Client: What surface of the target, a NUDIX hydrolase, does this minibinder cover?

Consultant: Mainly a helix with exposed hydrophobic side chains, along with a neighbouring strand and loop. The structures and outcomes I describe all come from a prediction model, and real binding may differ.

Client: Here is the target: MKKTVCIIFENDLGKILLLLRDNKPEIPYPNQWYILGGIVEEGETYEKAIAREMLEELGLELDIGNLKRVKVYNWPEKEEVIFHQKKDIDVDGINLQEGQEIRYFSRAEIAQMDLAFHDNQIAEDFFKSIDAYFSAVGPDLDSVGKDKLEKTE

And the starting binder: MSEEKKKIVKEIVEVFAKYMVKGFKMPDSPEEWEQMENDAKWVKENLTPEERKEYKRLLREKIKEKQ

Backbone model:
């Protein structure tokens, strides 16, 4: 069974970081945005895999002890583990090692995009979980569901 | 609110209050994320608007109590 990992970096505005894949015909999904990640190598833990990928792609050293899994997907072709971190990455300060560009996107922007792999579903599922949390703990929604806690929409 | 429903509400209030006590805090594992989602869905689907107001009052009280 093929195993993959990805990480959702969320900033203080509730946006998530995506990477624009290289425009090369020999790779899958060329020139498409995706949630950063990669393939788990044989004998590698999921945490080691995502830390290795972030070092390779962004030159970013993650603290493995602070990695938090959000969800496990069992896609027909692979198992995928999703990590999440609240992190304001200085995108202009990153020496991008792979791909064309990194950028934070809002939920509304992602809804207008065609991401690589299963990443539109992963992103929307993540944002739905955040909405469910704030709906359960936030103020009453008697004012037609326009709660201030959900300003990113 | 039935006694069974009150018991479930108390359990959910405990879980969400834990996330809220030391500032806003996200679940730490897939199991905690799934439980949070299930509890939020339960509250939305099983409480009337009036019961949901009482649930949120209890939640605020539990957060204050834990601080």

How do they meet?

Consultant: Binder residues F16, Y19, M20, F24, M36 and L59 gather around the target's Y133 and V137. The binder's second helix reaches from the strand at V70 to the helical residues S129 and A132, while its third hydrogen-bonds to the backbone around S135.

Client: What happens with K53→E and Y55→Q in the binder's third helix?

Consultant: This variant is predicted to bind more weakly, and its placement is uncertain. K53 has no stable target contact, whereas Y55 hydrogen-bonds to the backbone of target A136. The shorter glutamine may not reach that far, though the charge reversal could also contribute.

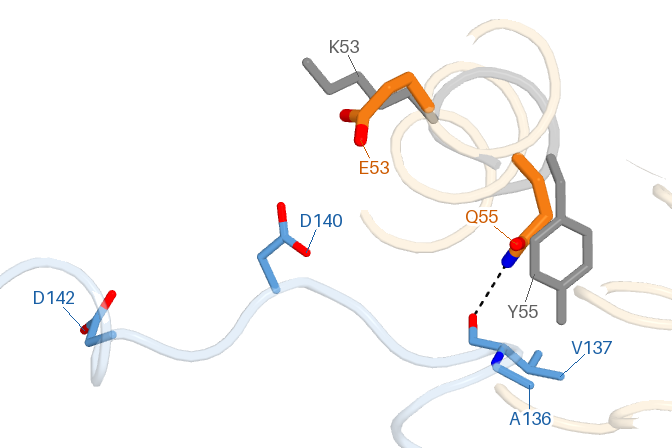
Y55→Q and K53→E near target A136, V137, D140 and D142, with old side chains in gray, new ones in orange and target residues in blue. Here and below, any dashes link polar atoms that lie close in one sampled model; the discussion ignores those that don't recur across predictions.

Client: And F24→Y with M26→L, in the loop after the first helix?

Consultant: The modelled interface improves, making this the baseline. M26 only grazes target H84 and I130, but leucine settles against I130 and Y133. Position 24 goes from packing against Y133 and F134 to brushing Y133. Leucine's hydrophobic fit is a plausible cause, but the mutations come together, so neither can take the credit.

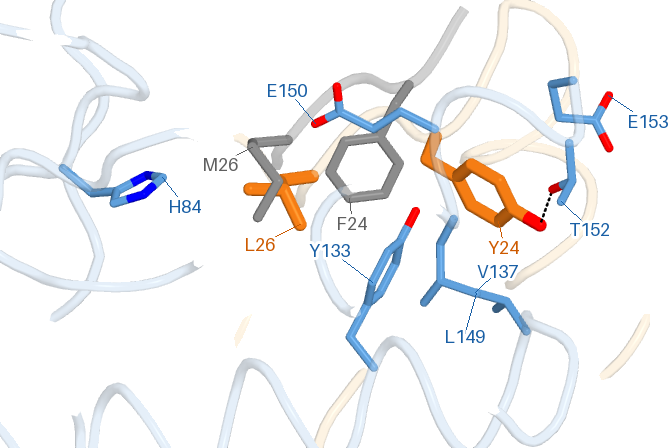
F24→Y and M26→L, with target residues including H84, Y133 and V137.

Client: How about F16→I in the first helix, with Q67→Y at the binder's end?

Consultant: The pair is expected to reduce affinity sharply, leaving no reliable binding arrangement. F16 spans target Y133, A136 and V137, while Q67 makes no lasting contact. I suspect the smaller isoleucine cannot cover that patch, although its effect is not isolated.

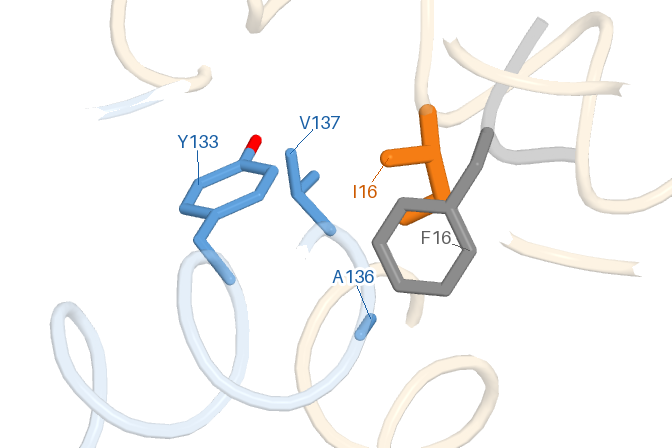
F16→I beside target Y133, A136 and V137.

Client: What about D28→S in the loop and P30→S in the second helix?

Consultant: The modelled interface deteriorates badly, and the binder has no clear position. In the baseline, D28 forms a salt bridge with target K68, and P30 rests against R69, V70 and K71. The serines remove both a negative charge and a rigid, nonpolar ring, and either could matter.

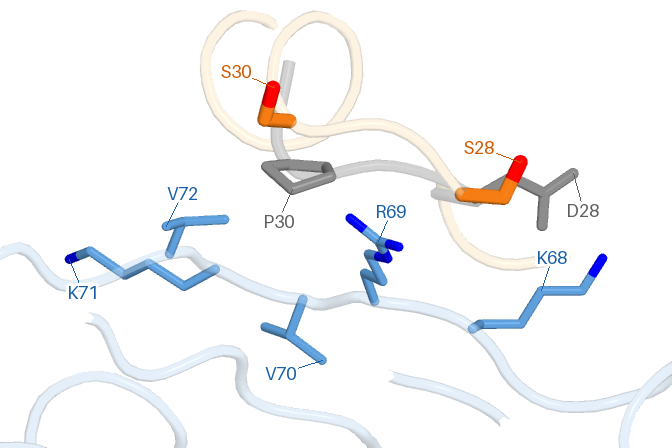
P30→S and D28→S overlaid on the earlier pose, beside target K68 through V72.

Client: Suppose the loop takes Y24→I.

Consultant: That variant is predicted to bind far more weakly, with no dependable pose. Y24 only brushes target Y133 in this baseline, so its contacts hardly explain the loss. Phenylalanine and tyrosine both allow a pose, suggesting that an aromatic ring helps shape the loop or cover the target helix.

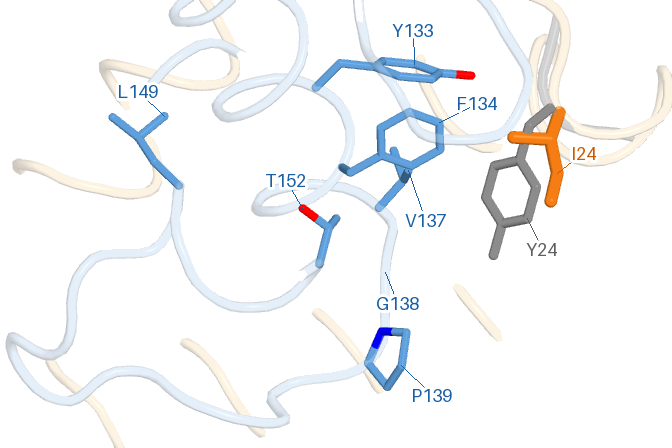
Y24→I, with target residues including Y133, F134 and V137.

Client: What does W33→L do in the second helix?

Consultant: It is expected to reduce affinity greatly, and the docking becomes uncertain. W33 bridges V70 on the target's strand and S129 and I130 on its helix. Leucine is also hydrophobic, but probably too small to span the gap.

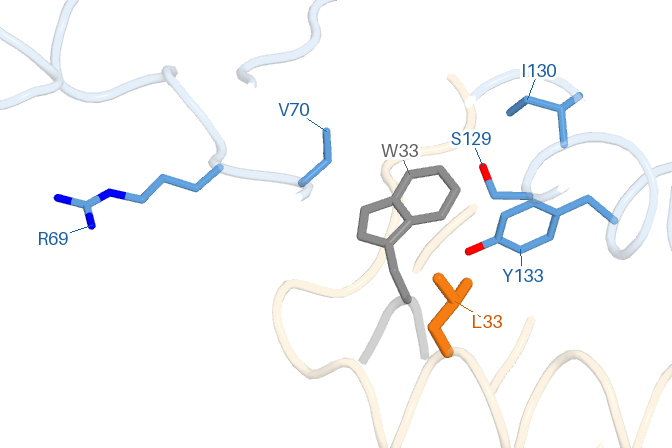
W33→L among target R69, V70, S129, I130 and Y133.

Client: And M36→I, a turn further along?

Consultant: Much weaker binding is predicted, without a trustworthy pose. M36 lies against target S129 and Y133. Its flexible, unbranched chain may fit between them in a way that isoleucine, which branches near the backbone, cannot.

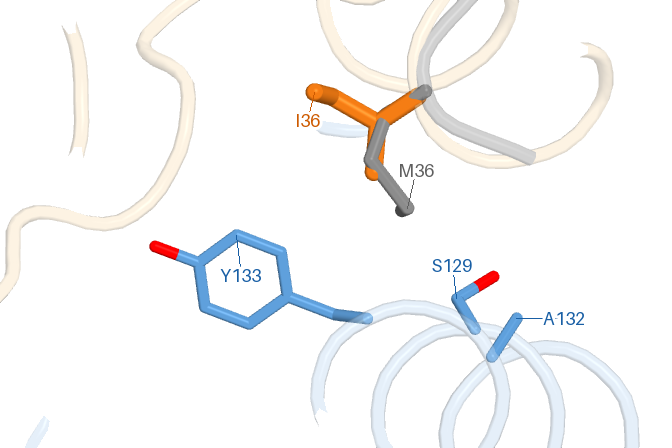
M36→I beside target S129, A132 and Y133.

Client: How does L59→F fare in the third helix?

Consultant: The modelled interface deteriorates severely, and the binder's placement is unresolved. L59 packs against target V137, an aliphatic pairing that may leave too little room for a rigid ring.

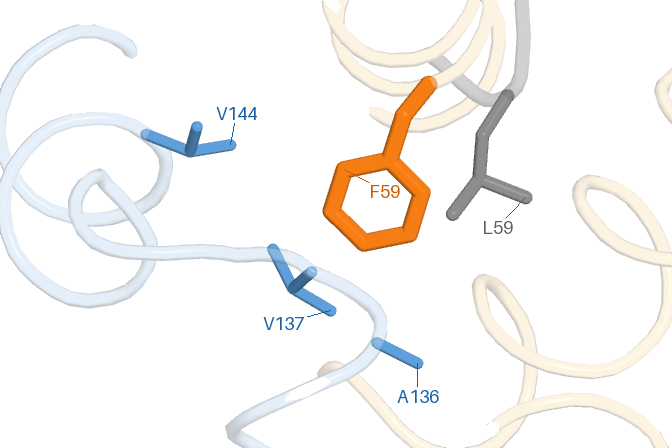
L59→F near target A136, V137 and V144.

Client: What about K25→Q in the loop?

Consultant: This mutation is expected to enhance affinity and joins the baseline. Both residues hydrogen-bond to target Y133 through their own backbone, so the contacts don't explain the gain. Removing a positive charge might help, but that is conjecture.

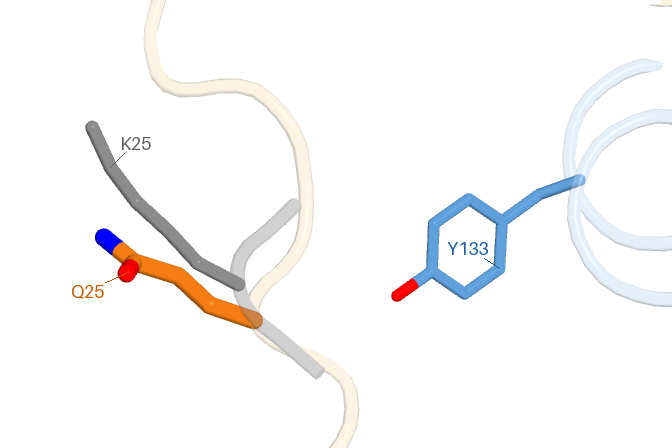
K25→Q beside target Y133.

Client: And P30→Y in the second helix?

Consultant: The variant is predicted to bind much more weakly, with no settled pose. Proline's compact ring sits against target R69, V70 and K71. Tyrosine may be too bulky there, and it lacks the backbone constraint that could position the start of this binder helix.

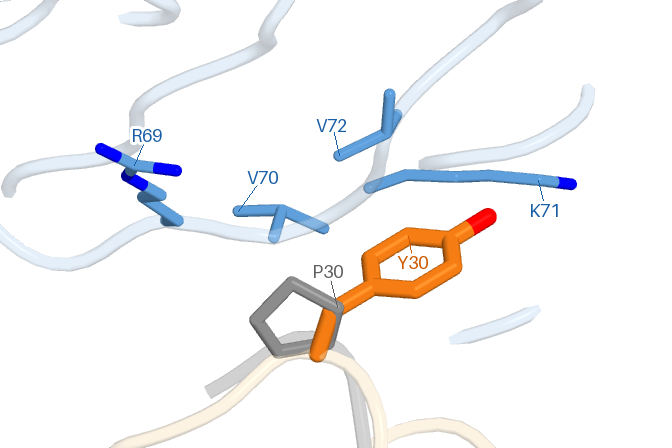
P30→Y overlaid on the earlier pose, beside target R69, V70, K71 and V72.

Client: What happens with W42→Y, later in that helix?

Consultant: The modelled interface improves, and this becomes the baseline. Neither residue makes a persistent target contact, so there is no direct explanation. Tyrosine might alter how the binder's own helices pack.

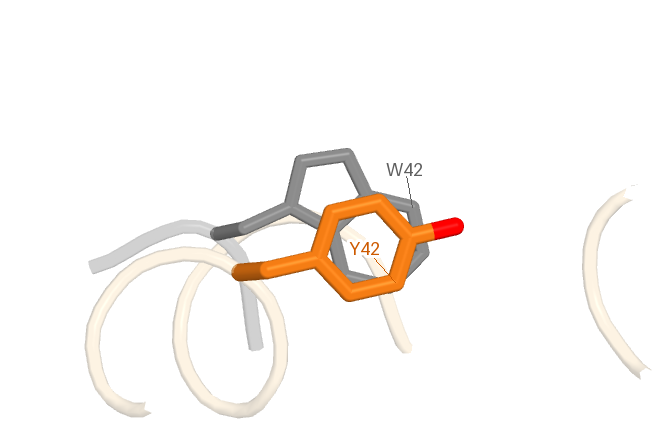
W42→Y, with no target residue near enough to be drawn.

Client: How about L26→M in the loop with L59→Y in the third helix?

Consultant: Together they are expected to reduce affinity substantially, and no convincing pose emerges. L26 packs against target I130 and Y133, and L59 against V137. The starting binder docks with methionine at 26, so I suspect the ring at 59 more, but both may contribute.

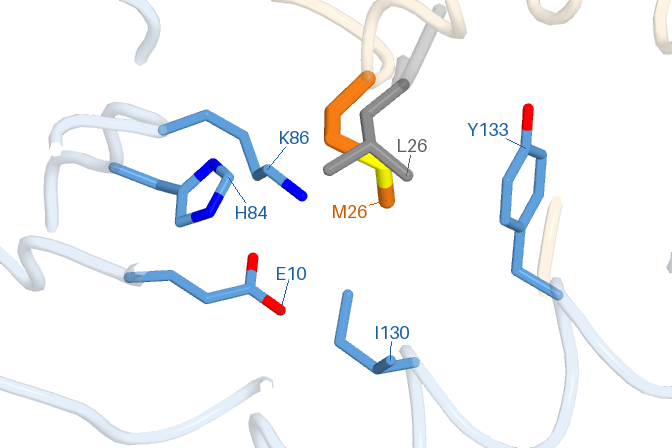
L26→M near target E10, H84, K86, I130 and Y133.

Client: And A40→W in the second helix?

Consultant: Binding is predicted to be far weaker, with the binder's position in doubt. A40 meets target A132, and two methyl side chains let the helices approach closely. Tryptophan probably forces them apart.

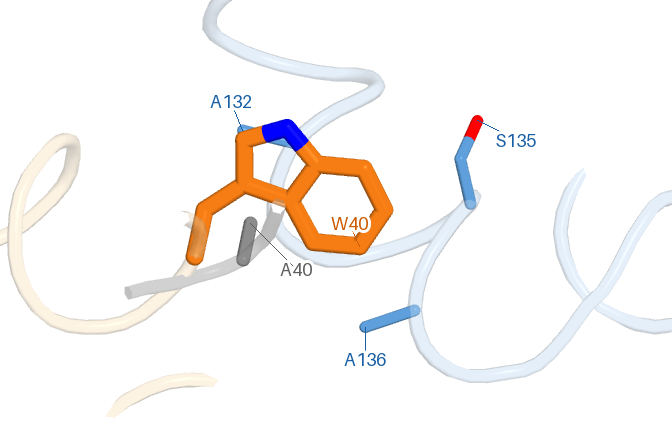
A40→W beside target A132, S135 and A136.

Client: What about Q25→I in the loop with K44→E in the second helix?

Consultant: The modelled interface deteriorates markedly. Yet position 25 keeps its backbone hydrogen bond to target Y133, and 44 has no consistent target contact before or after. The contacts leave this unexplained, and either loop strain from isoleucine or the charge reversal could be responsible.

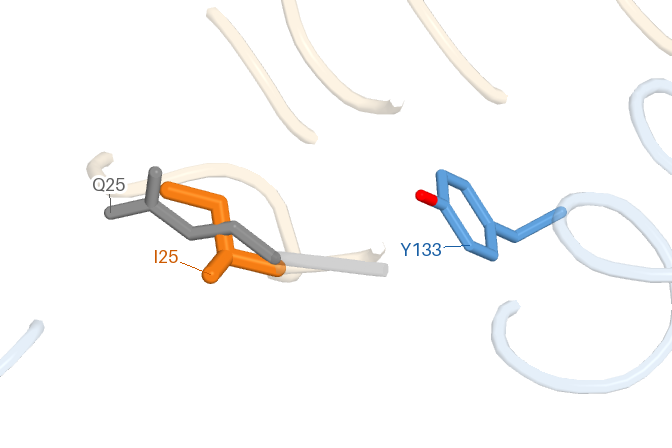
Q25→I beside target Y133.

Client: What does L26→I do in the loop?

Consultant: It is expected to reduce affinity strongly. Leucine lies against target I130 and Y133, whereas isoleucine packs on H84 instead. The two are isomers, so shape seems decisive. Methionine also leans toward H84, and of the three only leucine engages Y133.

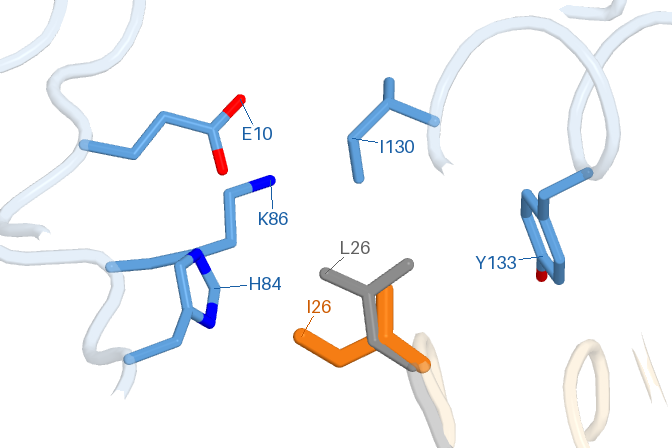
L26→I among target E10, H84, K86, I130 and Y133.

Client: And D28→S by itself?

Consultant: The variant is predicted to bind more weakly. Serine still touches target K68, as aspartate does, but offers no opposite charge. That may explain the loss, although the earlier salt bridge is not evident in this baseline. The larger drop with both serines suggests that replacing P30 adds a cost.

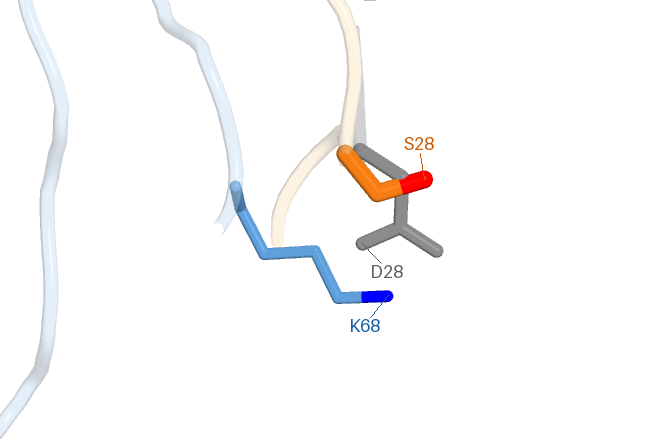
D28→S beside target K68.

Client: How does L59→F behave now that the baseline has Q25 and Y42?

Consultant: Again the modelled interface deteriorates severely, with no credible pose. Those additions apparently do not help a ring take over leucine's contact with target V137.

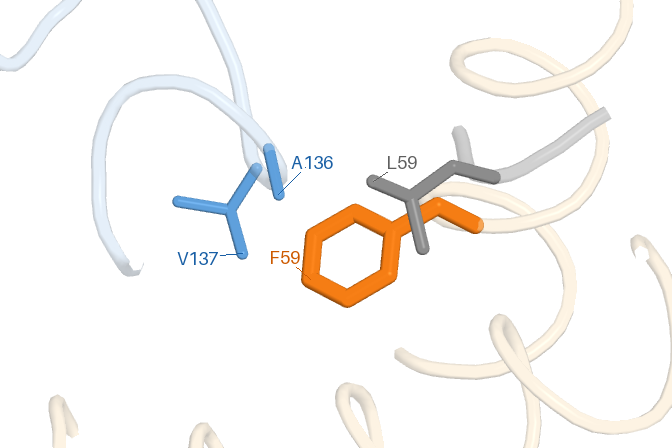
L59→F beside target A136 and V137.

Client: And Y19→Q in the first helix with L59→W?

Consultant: This pair is predicted to bind far more weakly, and its docking is unreliable. Y19 packs against target Y133, an aromatic pairing that glutamine cannot reproduce, while tryptophan adds bulk where L59 meets V137. The effects cannot be separated, though every variant with a ring at 59 shows a large loss.

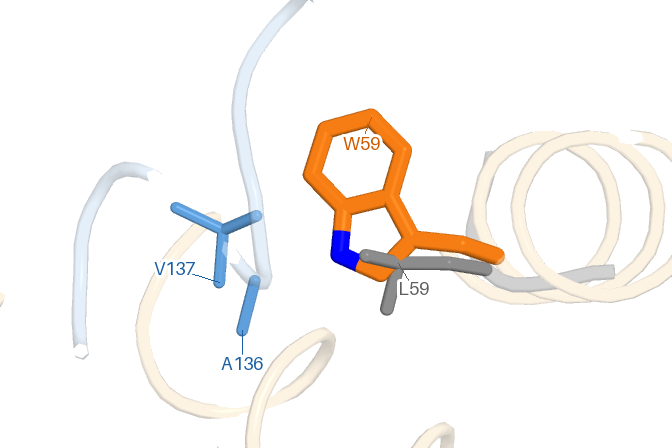
L59→W overlaid on the earlier pose, beside target A136 and V137.

Client: Which design comes out best overall?

Consultant: The one carrying F24→Y, K25→Q, M26→L and W42→Y. It is predicted to bind much more tightly than the starting binder, with a confidently modelled interface in which Y24 now packs against target Y133, F134 and V137.

Its sequence is: MSEEKKKIVKEIVEVFAKYMVKGYQLPDSPEEWEQMENDAKYVKENLTPEERKEYKRLLREKIKEKQ

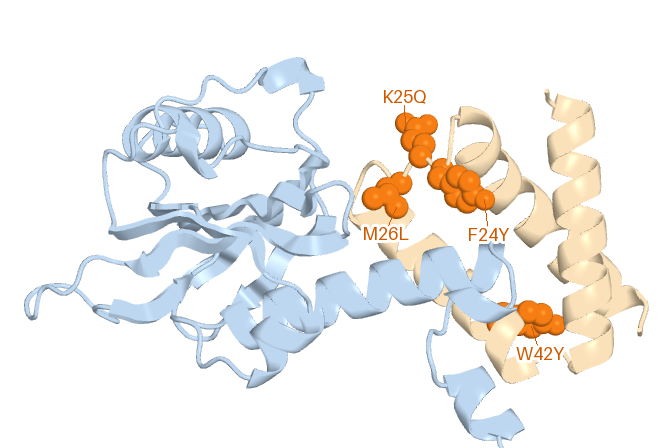
The final complex, with the target in pale blue, the binder in pale orange and side chains that differ from the start as orange spheres.

Client: So what does this target want from a binder?

Consultant: The predictions favor a closely fitted hydrophobic cover for the target helix, centred on Y133 and V137. On the binder, that means an aromatic ring at 24, leucine at 26 and 59, and methionine at 36. F16, Y19 and M20 complete the cover, though the first two change only in pairs and M20 is untested. W33 bridges helix and strand, P30 sits against the strand, and a small residue at 40 suits target A132.

Around the edge, they favor an acidic residue at 28 near target K68. The best design also keeps hydrogen bonds from binder E37 to target S129, from Y55 and K56 to the target backbone, and from the backbone of Q25 to Y133. Glutamine at 25 and tyrosine at 42 are preferred for reasons the contacts don't reveal.

The predictions argue against rings at 59, bulk at 30 or 40, a smaller side chain at 33, and isoleucine at 24, 26 or 36. Hydrophobicity alone appears insufficient here, and each side chain also needs the shape that fits its patch.